# Editing a nanobody against a head-tail connector protein

Target, the head-tail connector protein of an unclassified Paracoccus: MVQLVDLDEIKAALRIDGDDEDAALELLCEAVSEAVIAYLKSGADAFIEDGEVPSGAVVPNRVKVATIYWIGVLRRNPDNDTEGAFQLGYPPLPVVSMLYQMRDPALA

Starting nanobody: QVQLVESGGGLVQAGGSLRLSCAASGSFLSGRSVGWYRQAPGKQRELVAAISSSGRTLYADSVKGRFTLSRDNAKNTVYLQMNSLKPEDTAVYYCNVIGLGPYWGQGTQVTVSS

Co-folded model of the target and the binder:
């Protein structure tokens, strides 16, 4: 399973105390990490190998920030119905703004 | 766009069981985390259960111990096994990829009679 950020990084960035949400945060981290990697396509190859972050590889800070932002959106809106952020059928608009230039251009 | 199809709903007596299916075209669900949601009339839609691509599961407190998620990657399908059903489980049930936007299918109606 792939996680682009650690649970501790998520909790620090979102200012979450305690362990009550750990199971939910781990599932969200996995779900969002999958979605970010899918969005980046081959642009993720710089830090993903065989579906994992290799030992010693560095996930870019922009990717980490986008991942945590997305986790935060879903944490606050568990019914997946947020303010039109998902009208494109893609990541929330701030995530797209952070990651678009890293995305592998269409293979055309 | 993504096309998710829910099925398996119906009318059942309290204490009964139903198995819901969430299927997608192609291989869309493979490698994705899927959530089941429900919406009763006049209420907000709520997450009921979620399963990650690796099989990690999470359940709402109201269904924990009664509902079980599973996935069949060969069929590109996620299943929600609902046991010990209660009248308060009556709702339209929807599935969606966690993190994807507001694409809701028609859902599948579950009605639990006392």
């Amino acid at each position: 399973m792939v996680q682009l950020v650690d649970l501790d990084e998520i909790k620090a960035a979102l200012r979450i105390d305690g362990d009550d949400e750990d199971a939910a945060l781990e599932l969200l981290c996995e779900a969002v990490s999958e979605a970010v990697i899918a969005y980046l396509k081959s642009g993720a190859d710089a830090f993903i190998e065989d579906g994992e972050v290799p030992s010693g590889a560095v996930v870019p800070n922009r990717v980490k920030v986008a991942t945590i932002y997305w986790i935060g959106v879903l944490r606050r809106n568990p019914d997946n119905d947020t303010e039109g952020a998902f009208q494109l059928g893609y990541p929330p608009l701030p995530v797209v703004s952070m990651l678009y230039q890293m995305r592998d251009p269409a293979l055309a | 766009q993504v096309q998710l199809v829910e099925s398996g709903g119906g009318l059942v007596q309290a204490g009964g069981s139903l198995r819901l299916s969430c299927a997608a075209s192609g291989s869309f669900l493979s490698g994705r985390s899927v959530g089941w949601y429900r919406q009763a009339p006049g209420k907000q839609r709520e997450l009921v259960a979620a399963i990650s691509s690796s099989g990690r599961t999470l359940y709402a407190d109201s269904v924990k111990g009664r509902f079980t998620l599973s996935r069949d990657n060969a069929k590109n399908t996620v299943y929600l096994q609902m046991n010990s059903l209660k009248p308060e489980d009556t709702a339209v049930y929807y599935c969606n990829v966690i993190g994807l936007g507001p694409y809701w299918g028609q859902g599948t109606q579950v009605t639990v009679s006392s």

The target site combines a helical face, carrying acidic E30 and E34 beside nonpolar L27 and A31, with a loop containing D79, N80 and F86. The binder meets the helix mainly with CDR1 and CDR2, and the loop with CDR3 and framework residues. Both chains are numbered sequentially, without an antibody scheme.

All structures and binding changes here are computed, not measured. Each trial edits the incumbent, the best design so far, and is compared with it.

## Trial 1: S33R

Problem: Does predicted binding survive S33R intact?

Solution: No, it weakens sharply. Binder S33, in CDR1, rests against target A31 and hydrogen-bonds to target E34 through both backbone and side chain. The variant has no reliable pose. Arginine complements glutamate in charge but is probably too long for this close fit.

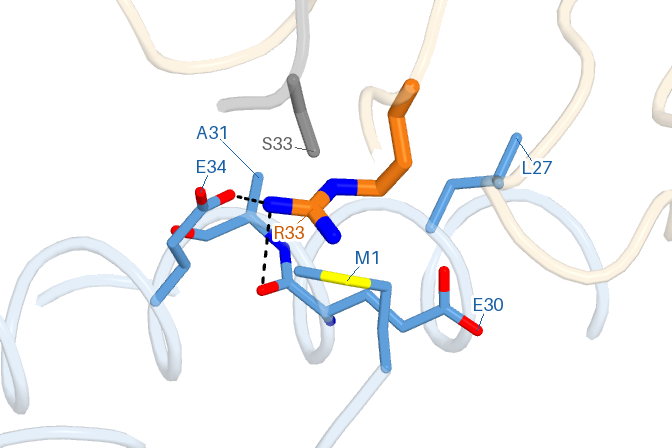
S33R near target E30, A31 and E34, with the old side chain gray, the new one orange and target residues blue. Each close-up shows one of several predicted models, with close polar atoms joined by dashes; some don't hold up in repeat predictions, and the text doesn't count them.

## Trial 2: S54R

Problem: Explain briefly how S54R changes predicted binding.

Solution: It erodes binding. Binder S54, in CDR2, hydrogen-bonds to target E30 through backbone and side chain. The variant cannot be placed with confidence, so losing serine's short-range bond is only a possible cause.

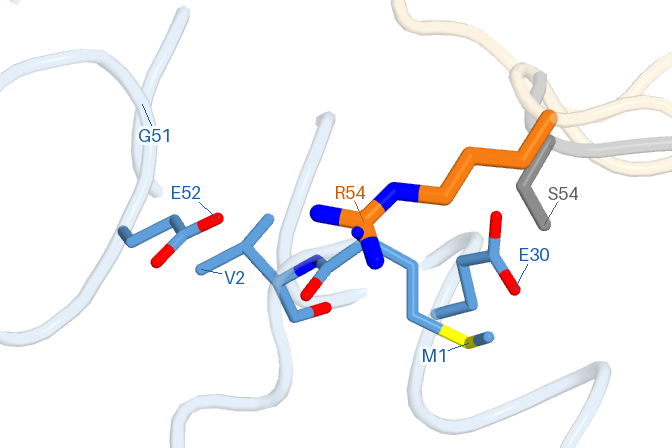
S54R laid onto the earlier pose, near target E30, G51 and E52.

## Trial 3: A50L and G101S

Problem: What is the net effect of A50L with G101S?

Solution: A net loss in predicted binding. Binder A50, in CDR2, touches target L27, while the backbone of binder G101, in CDR3, hydrogen-bonds to target N80. The new pose is uncertain. Leucine might crowd the helix or serine strain the loop, but their effects cannot be separated.

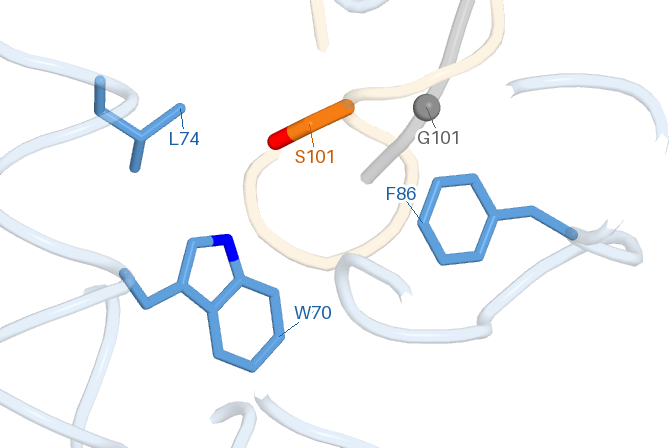
G101S near target W70, L74 and F86.

## Trial 4: S52T

Problem: Does binding hold up under S52T?

Solution: No, it is predicted to weaken. Binder S52, in CDR2, lies against target E30 and hydrogen-bonds to it. No dependable pose emerges for the variant. Threonine retains a hydroxyl, so its added methyl group may obstruct the approach.

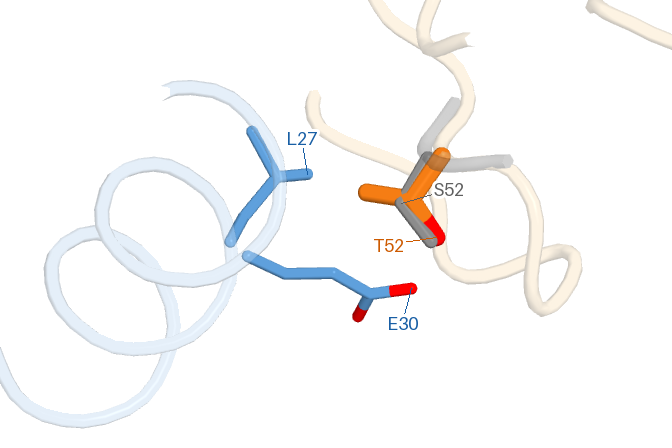
S52T beside target L27 and E30.

## Trial 5: S33Y

Problem: How does S33Y change binding?

Solution: It severely erodes predicted binding, leaving the pose unresolved. Tyrosine's hydroxyl sits beyond a bulky ring, which probably cannot fit where the binder's serine meets target A31 and E34.

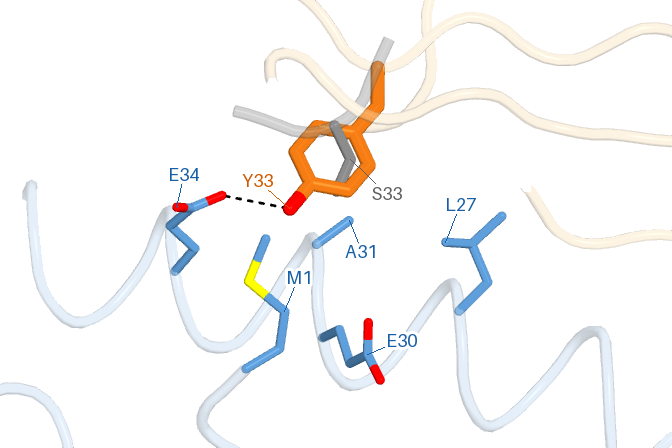
S33Y near target L27, E30, A31 and E34.

## Trial 6: S33N

Problem: What is the net effect of giving the incumbent S33N?

Solution: A large predicted loss, again without a reliable pose. Even modest, polar asparagine fails to replace the binder's serine against target A31 and E34. With arginine and tyrosine, this suggests a position with little spare room.

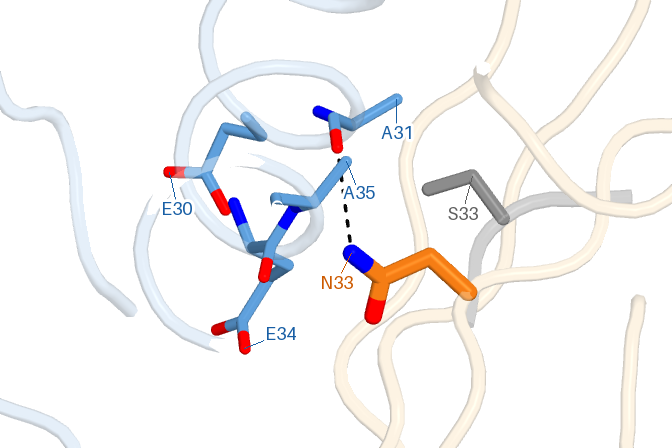
S33N near target E30, A31, E34 and A35.

## Trial 7: S52T and T57I

Problem: Does predicted binding survive S52T with T57I?

Solution: No, it weakens, and the pose is uncertain. Binder S52 bonds to target E30, whereas binder T57, also in CDR2, only grazes target L27. S52T is unfavorable alone, and the greasier isoleucine does not rescue it.

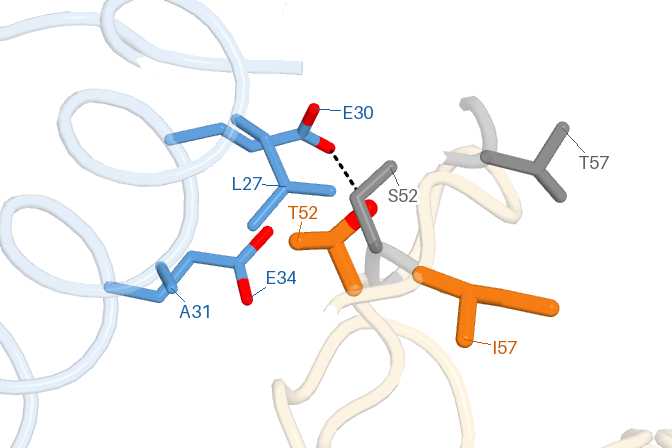
S52T and T57I near target L27, E30, A31 and E34.

## Trial 8: S54R and G99S

Problem: Explain how S54R with G99S changes binding.

Solution: The pair greatly boosts predicted binding and becomes the incumbent. Binder position 54 trades its bonds to target E30 for a salt bridge with target E52 and a hydrogen bond to the backbone of target D50. In CDR3, binder G99 only skims target W70, L74, N80 and F86; S99 settles against W70 and hydrogen-bonds to it through its own backbone.

The pose shifts too. Binder R56, I98 and P102 gain contact with target M1, L27 and D79, respectively. Binder S53 loses its bond to target E30, R56 its salt bridge to target E26, and L58 its contact with target A24. Since S54R alone is unfavorable, S99 may anchor a pose that the arginine can exploit, but G99S is never tried alone.

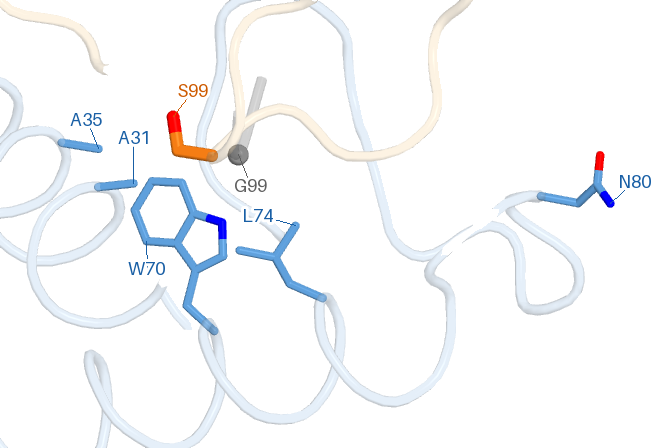
G99S near target A31, A35, W70, L74 and N80.

## Trial 9: G31S and G101R

Problem: What is the net effect of combining G31S and G101R?

Solution: A large loss in predicted binding, with no trustworthy pose. Binder G31, in CDR1, brushes target E34, and binder G101 now only brushes target L74 and F86. Either glycine might matter for loop shape, but this pair cannot show which.

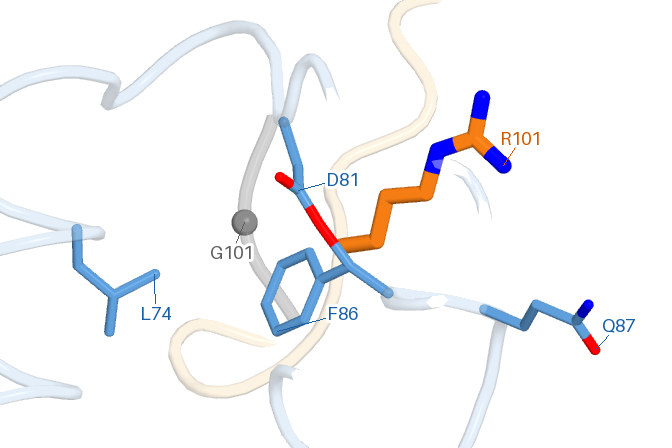
G101R near target L74, D81, F86 and Q87.

## Trial 10: S99G and L100A

Problem: Does binding withstand S99G with L100A?

Solution: No, it is predicted to fall steeply, and the pose is unresolved. The edits trim binder S99, which meets target W70, and binder L100, which meets target G89. Lost CDR3 packing is a plausible cause, though neither edit can be blamed individually.

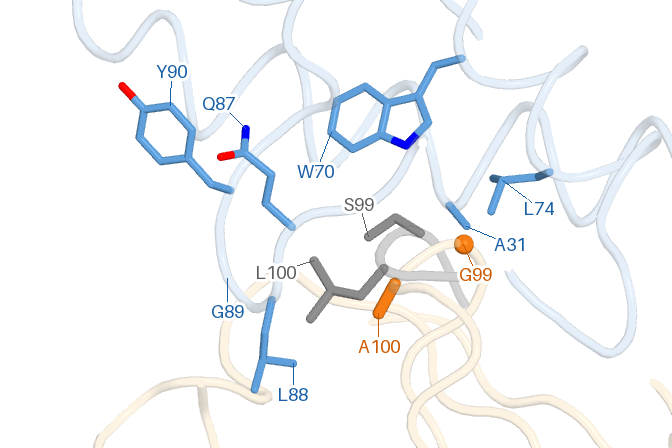
S99G and L100A laid onto the earlier pose, near target W70, L74, L88 and G89.

## Trial 11: P102A

Problem: Briefly, what does P102A do to binding?

Solution: It strongly erodes predicted binding. Binder P102, in CDR3, nestles against target D79, N80, D81 and F86; alanine only grazes D79 and N80. Binder R56 loses its salt bridge to target E30, although binder V2 gains contact with target L88. Proline's ring probably both fills this space and stiffens CDR3.

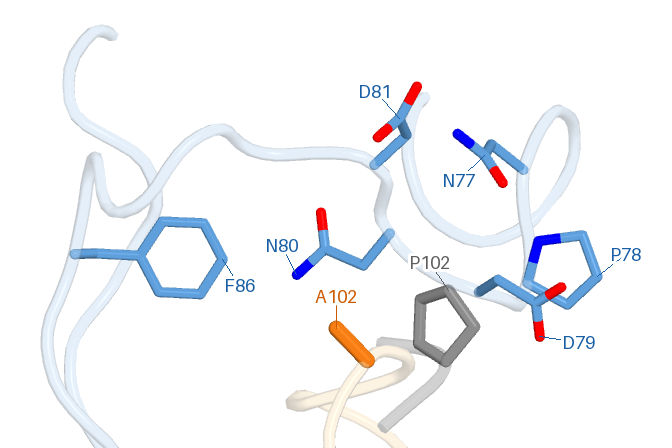
P102A beside target D79, N80, D81 and F86.

## Trial 12: L100Y

Problem: What is the net effect of altering the incumbent with L100Y?

Solution: A net loss in predicted binding. Binder L100 touches target G89, and tyrosine reaches target L88 as well, but binder S52 loses its packing against target E30. Tyrosine's hydroxyl may be poorly accommodated here, though the contacts do not establish this.

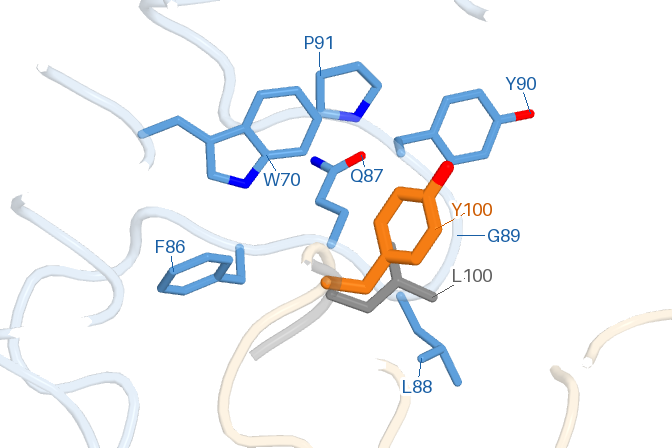
L100Y near target F86, L88, G89 and Y90.

## Trial 13: G101R

Problem: Does predicted binding survive G101R alone?

Solution: No, it drops sharply. The binder's glycine skims target L74 and F86, and arginine merely skims F86 and G89. The pose shifts: binder S33 loses its backbone bond to target E34, and binder S52 loses both bond and packing with target E30. The bulky side chain apparently dislodges these distant anchors, which could also account for trial 9.

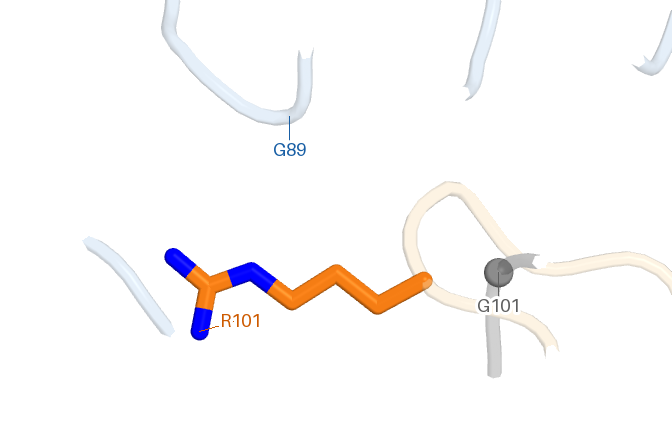
G101R near target G89, with the old binder laid onto the new pose.

## Trial 14: S99K

Problem: Explain how S99K changes binding.

Solution: It badly erodes predicted binding, and no credible pose remains. Binder S99 fits closely against target W70. Lysine probably brings too much length, plus a charge, into largely nonpolar surroundings.

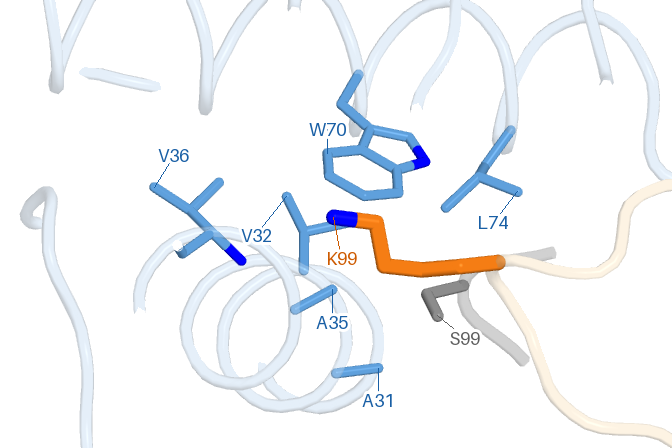
S99K laid onto the earlier pose, near target V32, A35, W70 and L74.

## Trial 15: S99Y

Problem: What is the net effect of S99Y?

Solution: A large predicted loss, with an uncertain pose. An aromatic ring could in principle stack on target W70, but tyrosine fails like lysine, suggesting that binder position 99 has room only for something small.

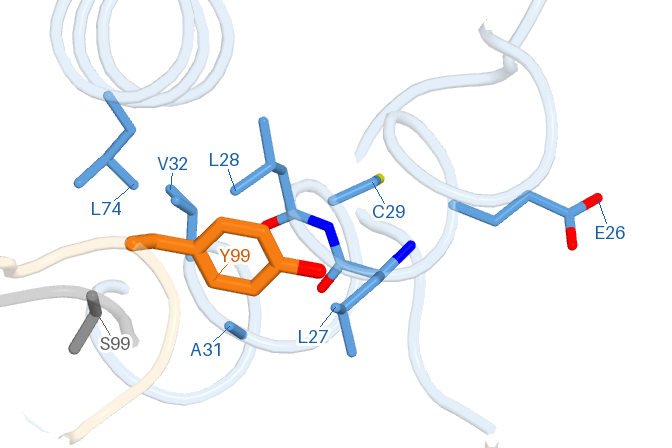
S99Y laid onto the earlier pose, near target L27, L28, A31 and L74.

## Trial 16: L100F

Problem: Does predicted binding survive L100F intact?

Solution: Yes, and it improves, making this variant the incumbent. Binder F100 keeps leucine's contact with target G89 and adds target L88. Tyrosine reaches the same residues yet fares worse, so this patch seems to prefer a ring without a polar hydroxyl.

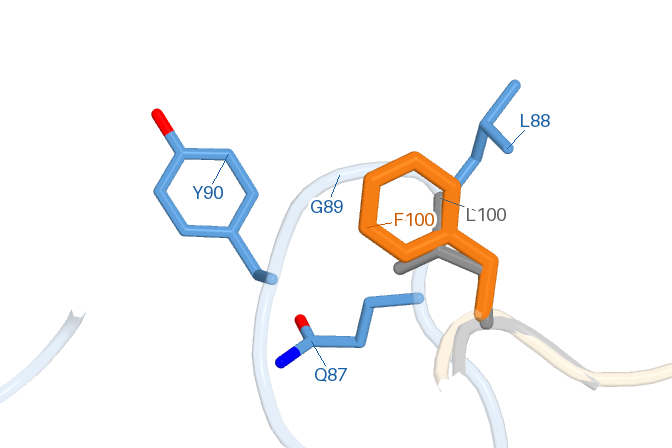
L100F beside target Q87, L88, G89 and Y90.

## Trial 17: S52T and P102A

Problem: Explain briefly how S52T with P102A changes binding.

Solution: It greatly erodes predicted binding, leaving the placement in doubt. The edits alter binder S52 at target E30 and binder P102 at target D79, N80, D81 and F86. Each is unfavorable alone in earlier designs, so both probably contribute.

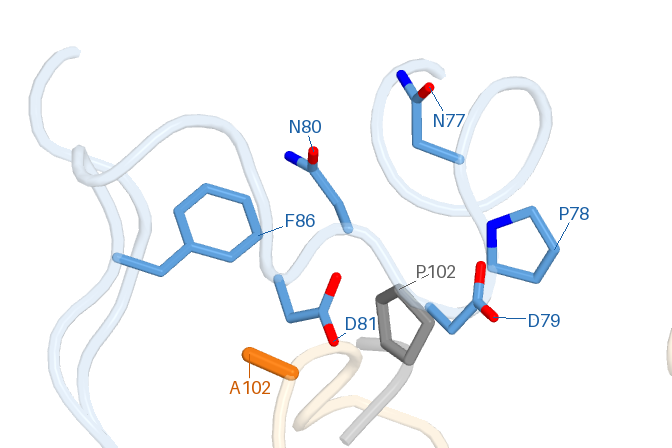
P102A near target D79, N80, D81 and F86.

## The resulting design

The best design overall comes from trial 16 and carries S54R, G99S and L100F. Its predicted binding is far better than the starting nanobody's, with moderate confidence in the interface.

Final sequence: QVQLVESGGGLVQAGGSLRLSCAASGSFLSGRSVGWYRQAPGKQRELVAAISSRGRTLYADSVKGRFTLSRDNAKNTVYLQMNSLKPEDTAVYYCNVISFGPYWGQGTQVTVSS

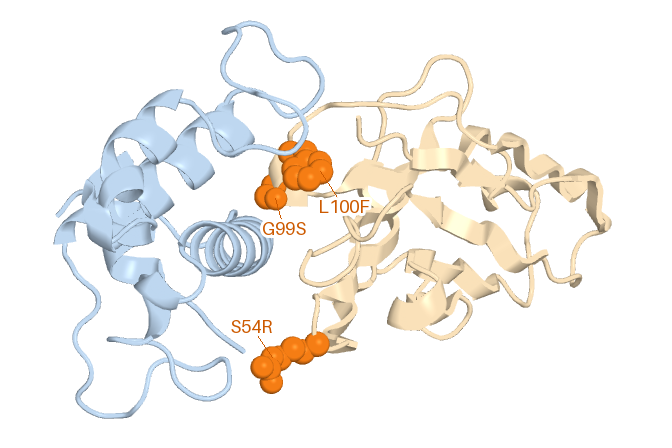
The whole final complex, with the target pale blue, the binder pale orange and side chains that differ from the start as orange spheres.

## What this target wants

At the acidic helix, the predictions favor small hydrogen-bonding side chains: binder S33 and S53 at target E34, and binder S52 at target E30. Binder R56 adds a salt bridge to E30, while binder A50 and I98 cover target L27. R54 helps only as part of a pair with S99, and its contacts from trial 8 are not evident in the final model.

In CDR3, the predictions favor small S99 against target W70, nonpolar aromatic F100 against target L88 and G89, glycine at 101, and rigid P102 against target D79, N80, D81 and F86. Binder Y103 and W104, never edited, hydrogen-bond to the backbone of target F86 and D79, respectively.

They disfavor larger side chains at binder positions 33, 52 and 101, long or bulky ones at 99, tyrosine at 100 and alanine at 102. An acidic surface alone does not justify adding positive charge: the side chain must also fit.